# Mutational analysis of a nanobody against Cas2

The starting design is a 118-residue nanobody (VHH) that has no reliably predicted position on its target, the CRISPR-associated endoribonuclease Cas2 from Actinomycetota. Every structure, gain, loss and tie described here is a computed estimate rather than a measurement.

Target sequence: MSLDDVRRYLIAYDVSDDVRRTRVAKKLESYGDRVQYSVFVVDARPAKILRLRAELTDMINQGTDSILFCDLGTLRERASRSLDVIGQGRPITGHGPAIL

Starting design: QVQLVESGGGMVQPGGSLRLSCAASGFSIGGSFMSWVRRAPGKGPEWVSTIVWFINAINYADSVKGRFTISRDNAKNTLYLQMNSLKPEDTALYYCAAIPEDEPGFHWGQGTQVTVSS

Co-folded model of the target and the binder:
């Protein structure tokens, strides 16, 4: 897998319904790793991120729920920075995400 | 109760600067995932910057990188966004969001308007 195309996202969700929230979390677990109660890190190519966005959009109530996608940039960019990580989180920057 | 209040918005010419503030109460910003998000007229929300204190991480959207600086003052429990070299495309309603580390949900402020125009 080339690092040139894989991007890291922080994905945070605010889903009030317990059933929908559990489904969102399970979907995110299949894509990446939890770093806070409602925050995941996902490393994926753009096409896979688009699929994840579509799947999550189908699971939420867009009138009450929100999902924040923070694009932290490519893995190559992150690999070239000397960054310390404590805990599960990953320090990286990227593009503007969408809130669902 | 948790509350976020944004301020510091206004009208500015291209190339100008503004400093936004987000005053937090009911929780400590030092343990929270904090973000700035903006919504331009007729557009959806766009992430601007995030600070995650417990992993010493500061991140910016590519569109603002090098121009905007996120920072905090823990004594005042306040998050800041210094915006330099402002462009018309930065015109938006700017919100801060807090994501507590050990409970569900987001907390949002009311937003502060930034207008960049000649």
């Amino acid at each position: 897998m080339s690092l040139d195309d894989v991007r890291r996202y922080l994905i945070a969700y605010d889903v009030s319904d317990d059933v929908r929230r559990t489904r969102v979390a399970k979907k995110l677990e299949s894509y990446g790793d939890r770093v806070q109660y409602s925050v995941f890190v996902v490393d994926a190519r753009p096409a896979k991120i688009l699929r994840l966005r579509a799947e999550l959009t189908d699971m939420i109530n867009q009138g009450t729920d929100s999902i924040l996608f923070c694009d932290l940039g490519t893995l190559r960019e992150r690999a070239s920075r000397s960054l310390d990580v404590i805990g599960q989180g990953r320090p990286i920057t990227g593009h503007g995400p969408a809130i669902l | 109760q948790v509350q976020l209040v944004e301020s510091g918005g206004g009208m500015v010419q291209p190339g100008g600067s503004l400093r936004l503030s987000c005053a937090a109460s009911g929780f400590s910003i030092g343990g929270s995932f904090m973000s700035w998000v903006r919504r331009a007229p007729g557009k959806g929300p766009e992430w601007v910057s995030t600070i995650v204190w417990f992993i010493n991480a500061i991140n910016y959207a590519d569109s603002v990188k090098g121009r905007f600086t996120i920072s905090r003052d823990n004594a005042k429990n306040t998050l800041y966004l210094q915006m330099n070299s402002l462009k018309p495309e930065d015109t938006a309603l700017y919100y801060c969001a807090a994501i507590p580390e050990d409970e569900p949900g987001f907390h949002w402020g009311q937003g502060t308007q930034v207008t960049v125009s000649s």

Residues are numbered sequentially along each chain, not by an antibody scheme. Mutations are always in the binder, and each mutant is made from and compared with the best design so far, called the reference.

1. Provided T50V and A57V in CDR2 and P104H in CDR3 are present, the binder's hold is predicted to tighten. A defined pose appears, with V50 against target C70 and V57 against target L72, both suitable nonpolar partners for valine. H104 lies against target R21 and Y37 and forms a backbone hydrogen bond to target S38. Any of the three mutations may contribute, and all enter the reference.

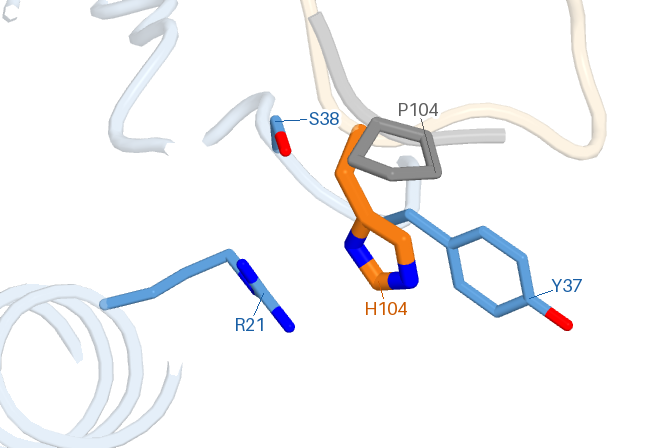
P104H is shown near target R21, Y37 and S38, with the old side chain gray, the new one orange and target residues blue. Each close-up shows one of several predicted models, with close polar atoms joined by dashes; only those that persist from model to model count as bonds in the text.

2. With I58L in CDR2 and H104I in CDR3 in place, the binder is expected to roughly match the reference. Neither residue at binder position 58 holds a steady contact. I104 keeps the packing on target R21 and Y37 and the backbone bond to target S38, suggesting that these contacts do not need histidine's ring. The reference is unchanged.

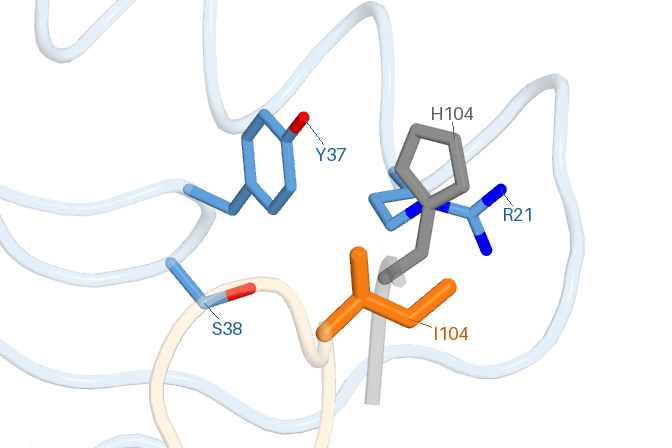
H104I is shown with target R21, Y37 and S38.

3. The binder with G31Y in CDR1 and F54L in CDR2 should bind about as avidly as the reference, by prediction. Y31 only grazes target Q36, as glycine does, and L54 gives up phenylalanine's packing on that residue. F33 also leaves target L10, and P100 loses its backbone bond to target Q36. The contacts do not explain why these losses are tolerated. Neither mutation is kept.

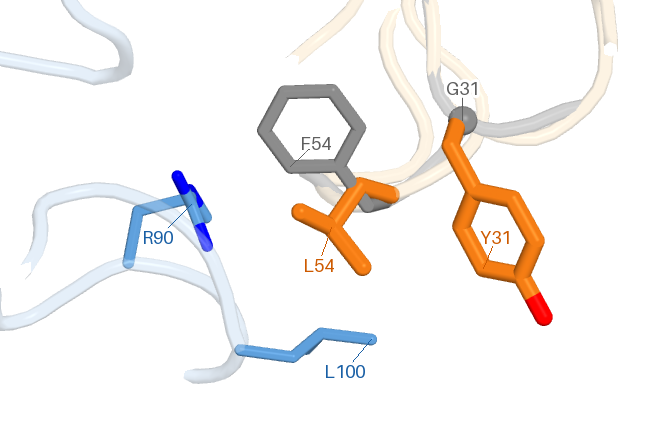
F54L and G31Y are shown with target R90 and L100, with the old binder laid onto the new pose.

4. Relative to the reference, the CDR2 mutant with V50T and F54P is predicted to bind worse. It has no dependable pose and is set aside. Threonine puts a hydroxyl where V50 meets target C70, while proline removes the ring that rests on target Q36 and restricts the backbone. Either could be responsible.

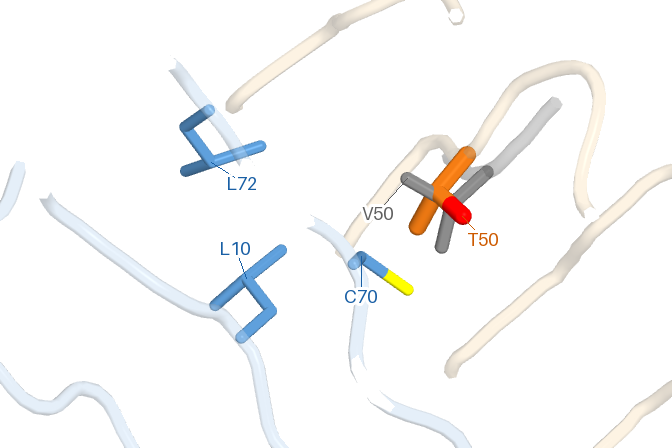
V50T is shown with target L10, C70 and L72.

5. If the binder receives S28T and G31T in CDR1 and V52Y and W53Q in CDR2, it is expected to bind more strongly. Where V52 only brushes target L10, Y52 packs against target L10, V35 and Q36 and hydrogen-bonds to the last. T28, T31 and Q53 make no steady contact, so tyrosine is a plausible, though unisolated, source of the gain. The pose shifts, costing I99 its backbone bond to target Q36. All four mutations carry forward.

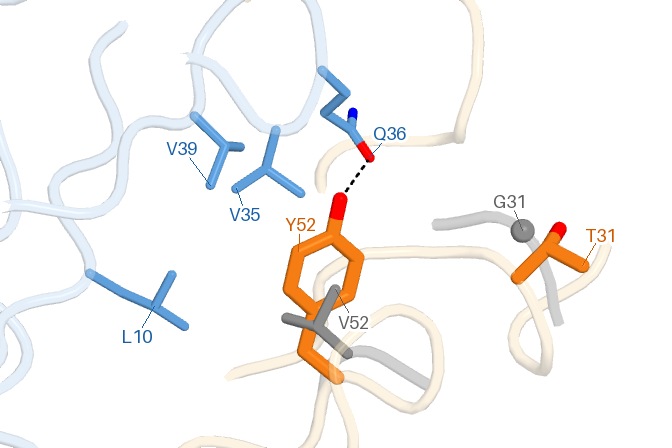
V52Y and G31T are shown with target L10, V35, Q36 and V39.

6. Provided Y52A in CDR2 and E101Q in CDR3 are both present, the predicted hold stays about the same. A52 retains only a light touch on target L10, and Q101, like the glutamate, skims the target. In the shifted pose, however, F54 packs on target Q36 and I99 regains its backbone bond there, which may offset the missing tyrosine. The reference stands.

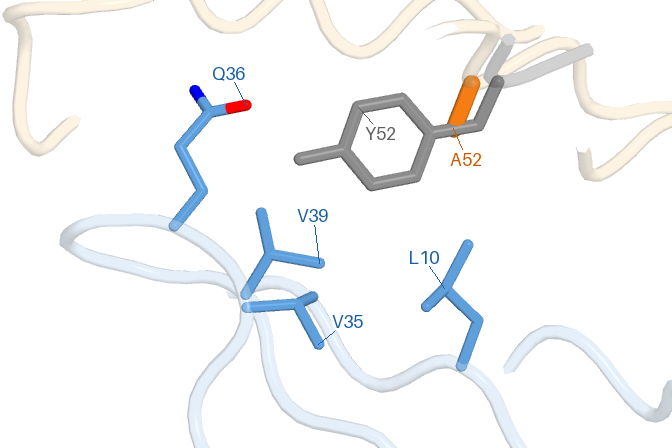
Y52A is shown with target L10, V35, Q36 and V39.

7. With N59D in CDR2 and I99L, D102I and F106Y in CDR3, the binder is predicted to fall far below the reference. No reliable pose remains. In the reference, N59 hydrogen-bonds to the backbone of target L72, and F106 nestles among target A12, Y13, D14, S66 and L68, while I99 and D102 touch only lightly. A new charge or hydroxyl at the closer contacts may be disruptive. All four are dropped.

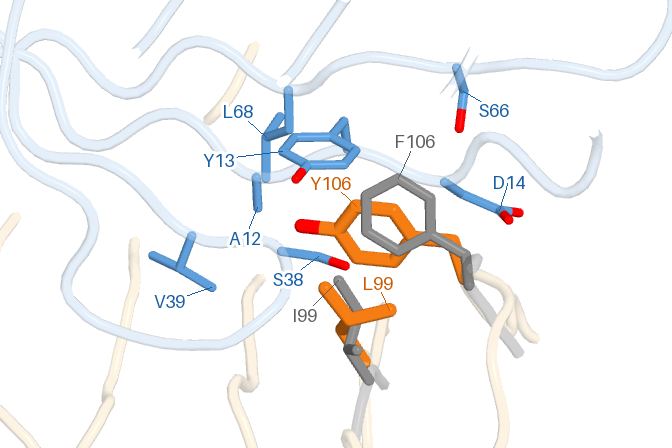
F106Y and I99L are shown with target A12, Y13, D14, S38, V39, S66 and L68.

8. The binder with F54P and I58M in CDR2 is expected to bind far more avidly than the reference. P54 gives up phenylalanine's contact with target V35, and neither new residue steadily touches the target. The pose shifts and I99 recovers its backbone bond to target Q36, but mutant 6 does so without a gain, so contacts alone do not explain the result. Proline may favor a useful loop shape in this background, which differs from that of mutant 4. This mutant becomes the reference.

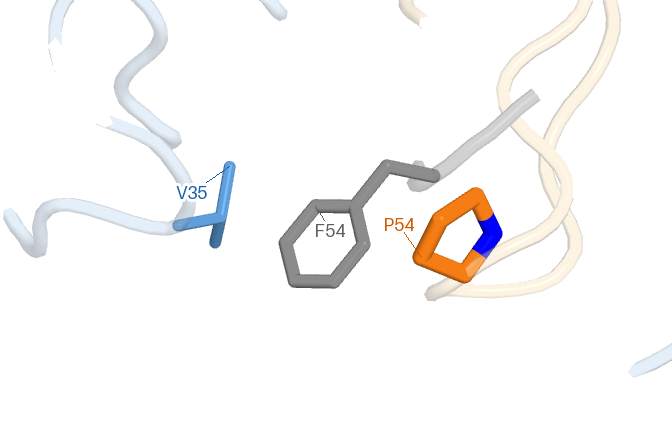
F54P is shown with target V35.

9. Relative to the new reference, the mutant with F33Y and S35R in CDR1, V57Y in CDR2 and I99R in CDR3 is computed to bind far worse. It cannot be placed reliably and is discarded. F33 normally covers a nonpolar patch of target L10, A12, V39, L68 and C70, where a hydroxyl may be unwelcome. The arginines add bulk and charge near target L68 and Q36, and Y57 could crowd target L72.

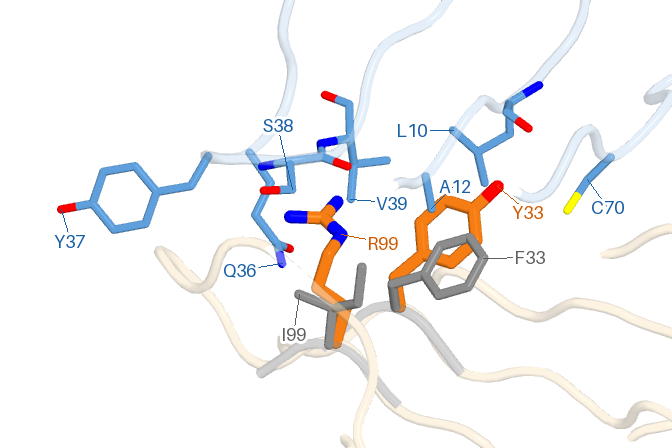
F33Y and I99R are shown with target L10, A12, Q36, Y37, S38, V39 and C70, with the mutant laid onto the earlier pose.

10. If the binder receives S35N in CDR1 and N56H in CDR2, it is predicted to bind much less strongly. Little changes locally: N35 grazes target L68 as serine does, and binder position 56 still lacks a steady contact. Yet the pose moves, and F33, V50 and framework residue W47 all lose their packing on target C70. New contacts of V57 with target L10 and H104 with target R21 apparently fail to compensate. Neither mutation is kept.

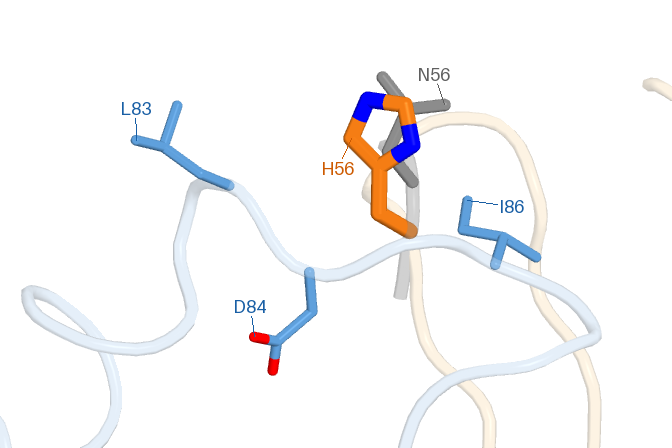
N56H is shown with target L83, D84 and I86.

11. Provided I29F in CDR1 and V50T, I55L and M58I in CDR2 are present, the modelled hold loosens greatly. T50 and L55 preserve the contacts with target C70 and V35, respectively, while F29 and I58 contribute little or no contact. Elsewhere the damage resembles that in mutant 10, with F33 and W47 leaving target C70, and N59 also stops packing on target L72. These indirect losses may explain the decline. The reference stays.

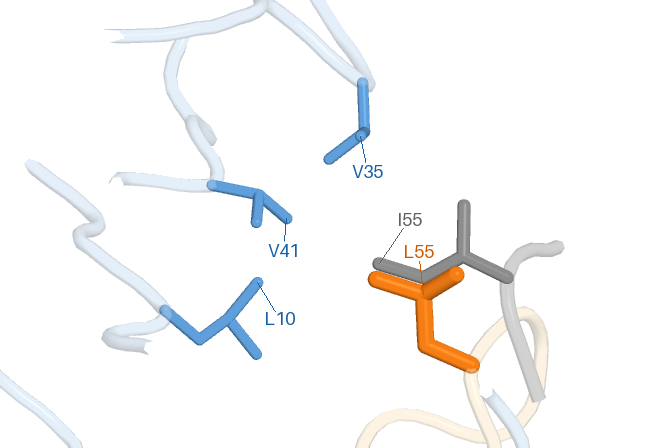
I55L is shown with target L10, V35 and V41.

12. With G30P and F33L in CDR1 and V57A and M58I in CDR2, the binder is expected to underperform the reference. Of the broad patch under F33, L33 keeps only target V39, suggesting that leucine cannot replace the flat ring. A57 still meets target L72, P30 has no steady partner and I58 brushes target R81. The shifted pose brings I55 onto target L10 and I99 onto target V39, but the mutant is not retained.

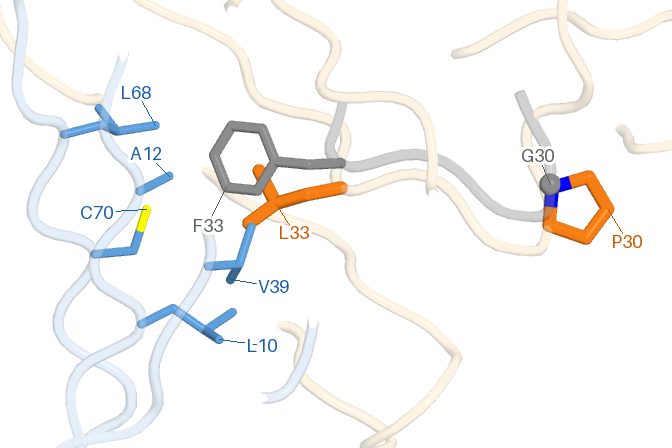
F33L and G30P are shown with target L10, A12, V39, L68 and C70.

13. The binder with M58P and N59L in CDR2 and F106W in CDR3 is predicted to bind far less avidly than the reference. L59 trades asparagine's hydrogen bond to the backbone of target D71 for wider packing, and P58 makes no steady contact. W106 bonds to the backbone of target Y13 but packs only on target D14, perhaps being too large for phenylalanine's site. The pose shifts, taking F33, W47 and V50 off target C70. None of the mutations is kept.

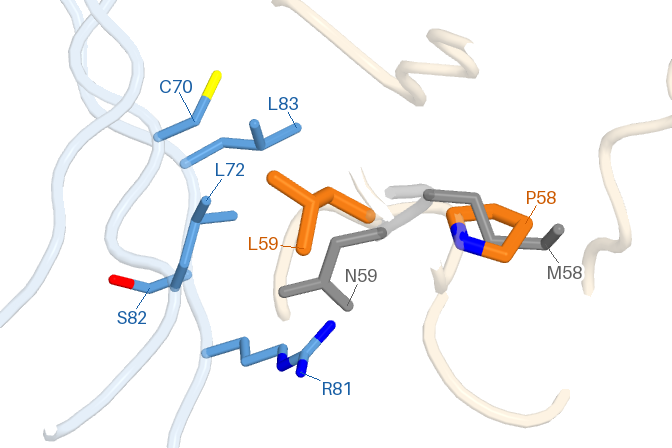
N59L and M58P are shown with target C70, L72, R81, S82 and L83, with the old binder laid onto the new pose.

14. Relative to the reference, the mutant with I55F, N56G and N59F in CDR2 and H104G in CDR3 is expected to bind worse. F55 meets target L10 and V41 instead of V35, and F59 gains packing but lacks the bond to target D71. G104 merely brushes target Y37, without the bond to target S38. As the pose moves, W47 and V50 leave target C70 and P100 loses its bond to target Q36. The added aromatic contacts seem not to repay these losses, and the reference stands.

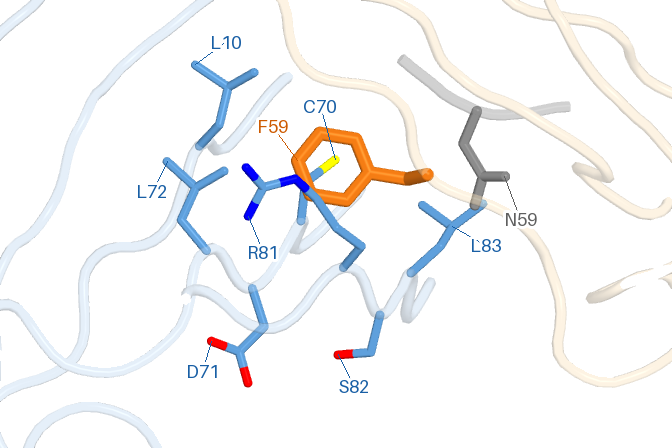
N59F is shown with target L10, C70, D71, L72, R81, S82 and L83.

15. If the binder receives F33I in CDR1 and V57L in CDR2, it is computed to bind much less strongly. L57 still rests on target L72, but I33 keeps only target L10 and V39 from the nonpolar patch. In the altered pose, Y52 also loses its packing on target L10, V35 and Q36. As in mutant 12, an aliphatic side chain appears a poor substitute for F33. Both mutations are dropped.

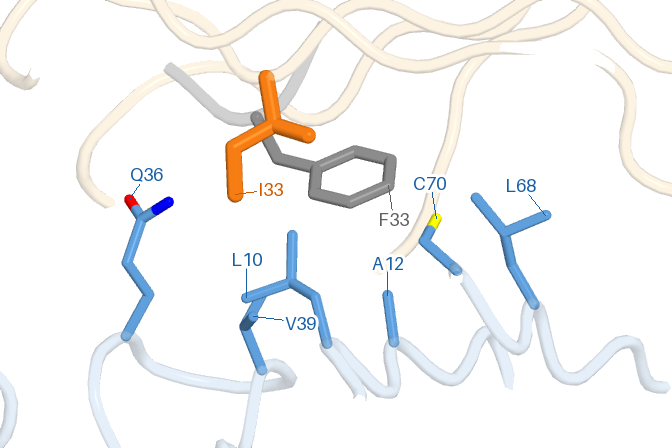
F33I is shown with target L10, A12, Q36, V39, L68 and C70.

16. Provided Y52T and V57Y in CDR2 and H104E and F106Y in CDR3 are present, the predicted hold weakens sharply. No trustworthy pose emerges, and the mutant is discarded. Threonine lacks tyrosine's reach toward target V35 and Q36, and glutamate brings a charge beside target Y37. V57Y and F106Y each recur from an earlier mutant without a defined pose, which makes both suspect without isolating either.

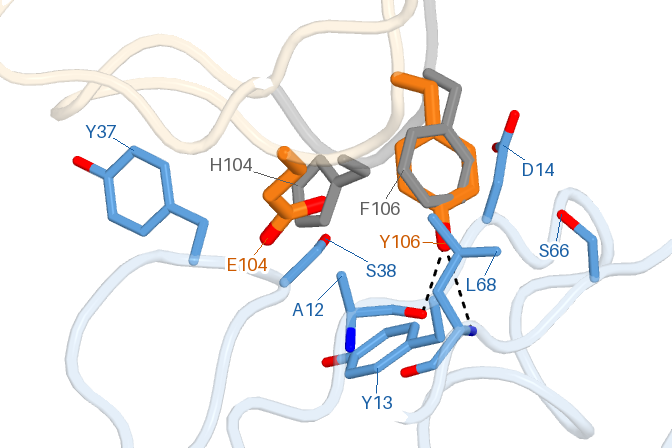
F106Y and H104E are shown with target A12, Y13, D14, Y37, S38, S66 and L68.

17. With Y52V in CDR2 and I99N and F106T in CDR3, the binder is predicted to underperform the reference by a wide margin. Again there is no settled pose. Small branched residues replace the rings that meet the target around V35 and A12, probably leaving both surfaces poorly covered. I99 bonds to target Q36 through the backbone, so the effect of its replacement is harder to judge. The reference is unchanged.

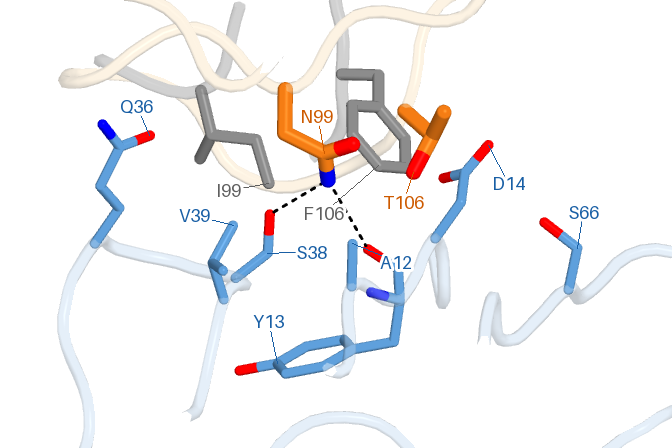
F106T and I99N are shown with target A12, Y13, D14, Q36, S38, V39 and S66.

18. The binder with Y52A and M58I in CDR2 and H104T in CDR3 is expected to bind far less avidly than the reference. T104 preserves histidine's contacts and I58 only grazes target Q88, but A52 forfeits tyrosine's packing and its hydrogen bonds to target V35 and Q36. Y52A is tolerated in mutant 6, possibly because F54 can cover target Q36 there as P54 cannot, although the accompanying mutations also differ. None is carried forward.

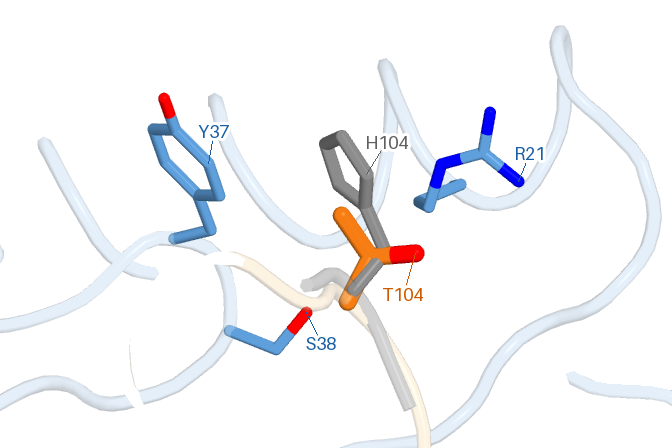
H104T is shown with target R21, Y37 and S38.

19. Relative to the reference, the mutant with V50T and Y52V in CDR2 and H104T in CDR3 is predicted to bind far worse. T104 again keeps the contacts with target Y37 and S38, whereas T50 and V52 only skim the target. The pose shifts, removing F33 from target L10 and C70 and V57 from target L72. The lost packing probably outweighs a new hydrogen bond from N59 to target R78, and the reference is retained.

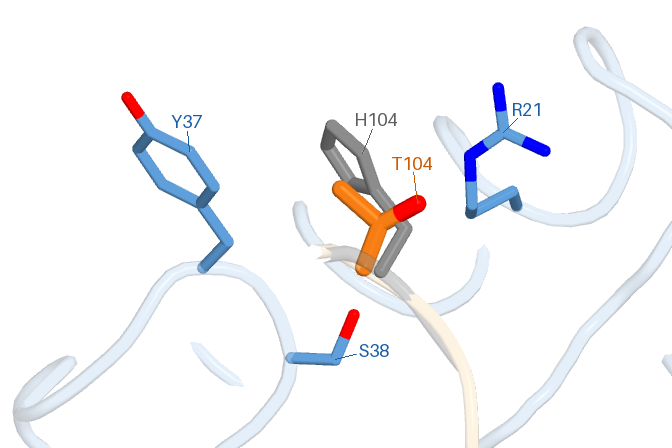
H104T in this mutant is shown beside target R21, Y37 and S38.

The best design overall is mutant 8, which is predicted to bind far better than the starting design and has a confidently modelled interface. It carries S28T, G31T, T50V, V52Y, W53Q, F54P, A57V, I58M and P104H.

Final design: QVQLVESGGGMVQPGGSLRLSCAASGFTIGTSFMSWVRRAPGKGPEWVSVIYQPINVMNYADSVKGRFTISRDNAKNTLYLQMNSLKPEDTALYYCAAIPEDEHGFHWGQGTQVTVSS

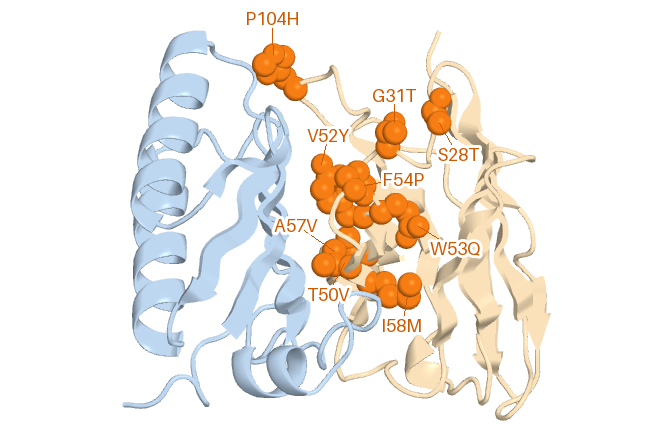
The final complex is shown with the target pale blue, the binder pale orange and side chains that differ from the start as orange spheres.

The predictions favor a binder that covers this target's nonpolar strand surface with two phenylalanines: F33 over target L10, A12, V39, L68 and C70, and F106 among target A12, Y13, D14, S66 and L68. Compact hydrophobic residues surround them, with V50 on target C70, I55 on target V35 and V57 on target L72. The framework helps, placing V37 and W47 on target L68, W47 also on target C70 and D71, and P45 on target P97.

At the polar contacts, the predictions favor Y52, which both packs and hydrogen-bonds at target V35 and Q36, and N59, which bonds to the backbone of target D71. Backbone hydrogen bonds link I99 and P100 to target Q36, H104 to target S38 and F106 to target D14. Binder position 104 keeps its contacts as histidine, isoleucine or threonine. P54 and M58 are favored as a pair despite having no steady contact.

The changes to avoid, judged only from combined mutations, are replacing F33 or F106, returning to threonine at binder position 50, shrinking Y52 once P54 is present, and exchanging N59 for a hydrophobe. Larger residues at binder positions 35 and 57 and substitutions of I99 also accompany large predicted losses. Every mutant that pulls binder side chains off target C70 is predicted to bind worse, whatever contacts it gains elsewhere.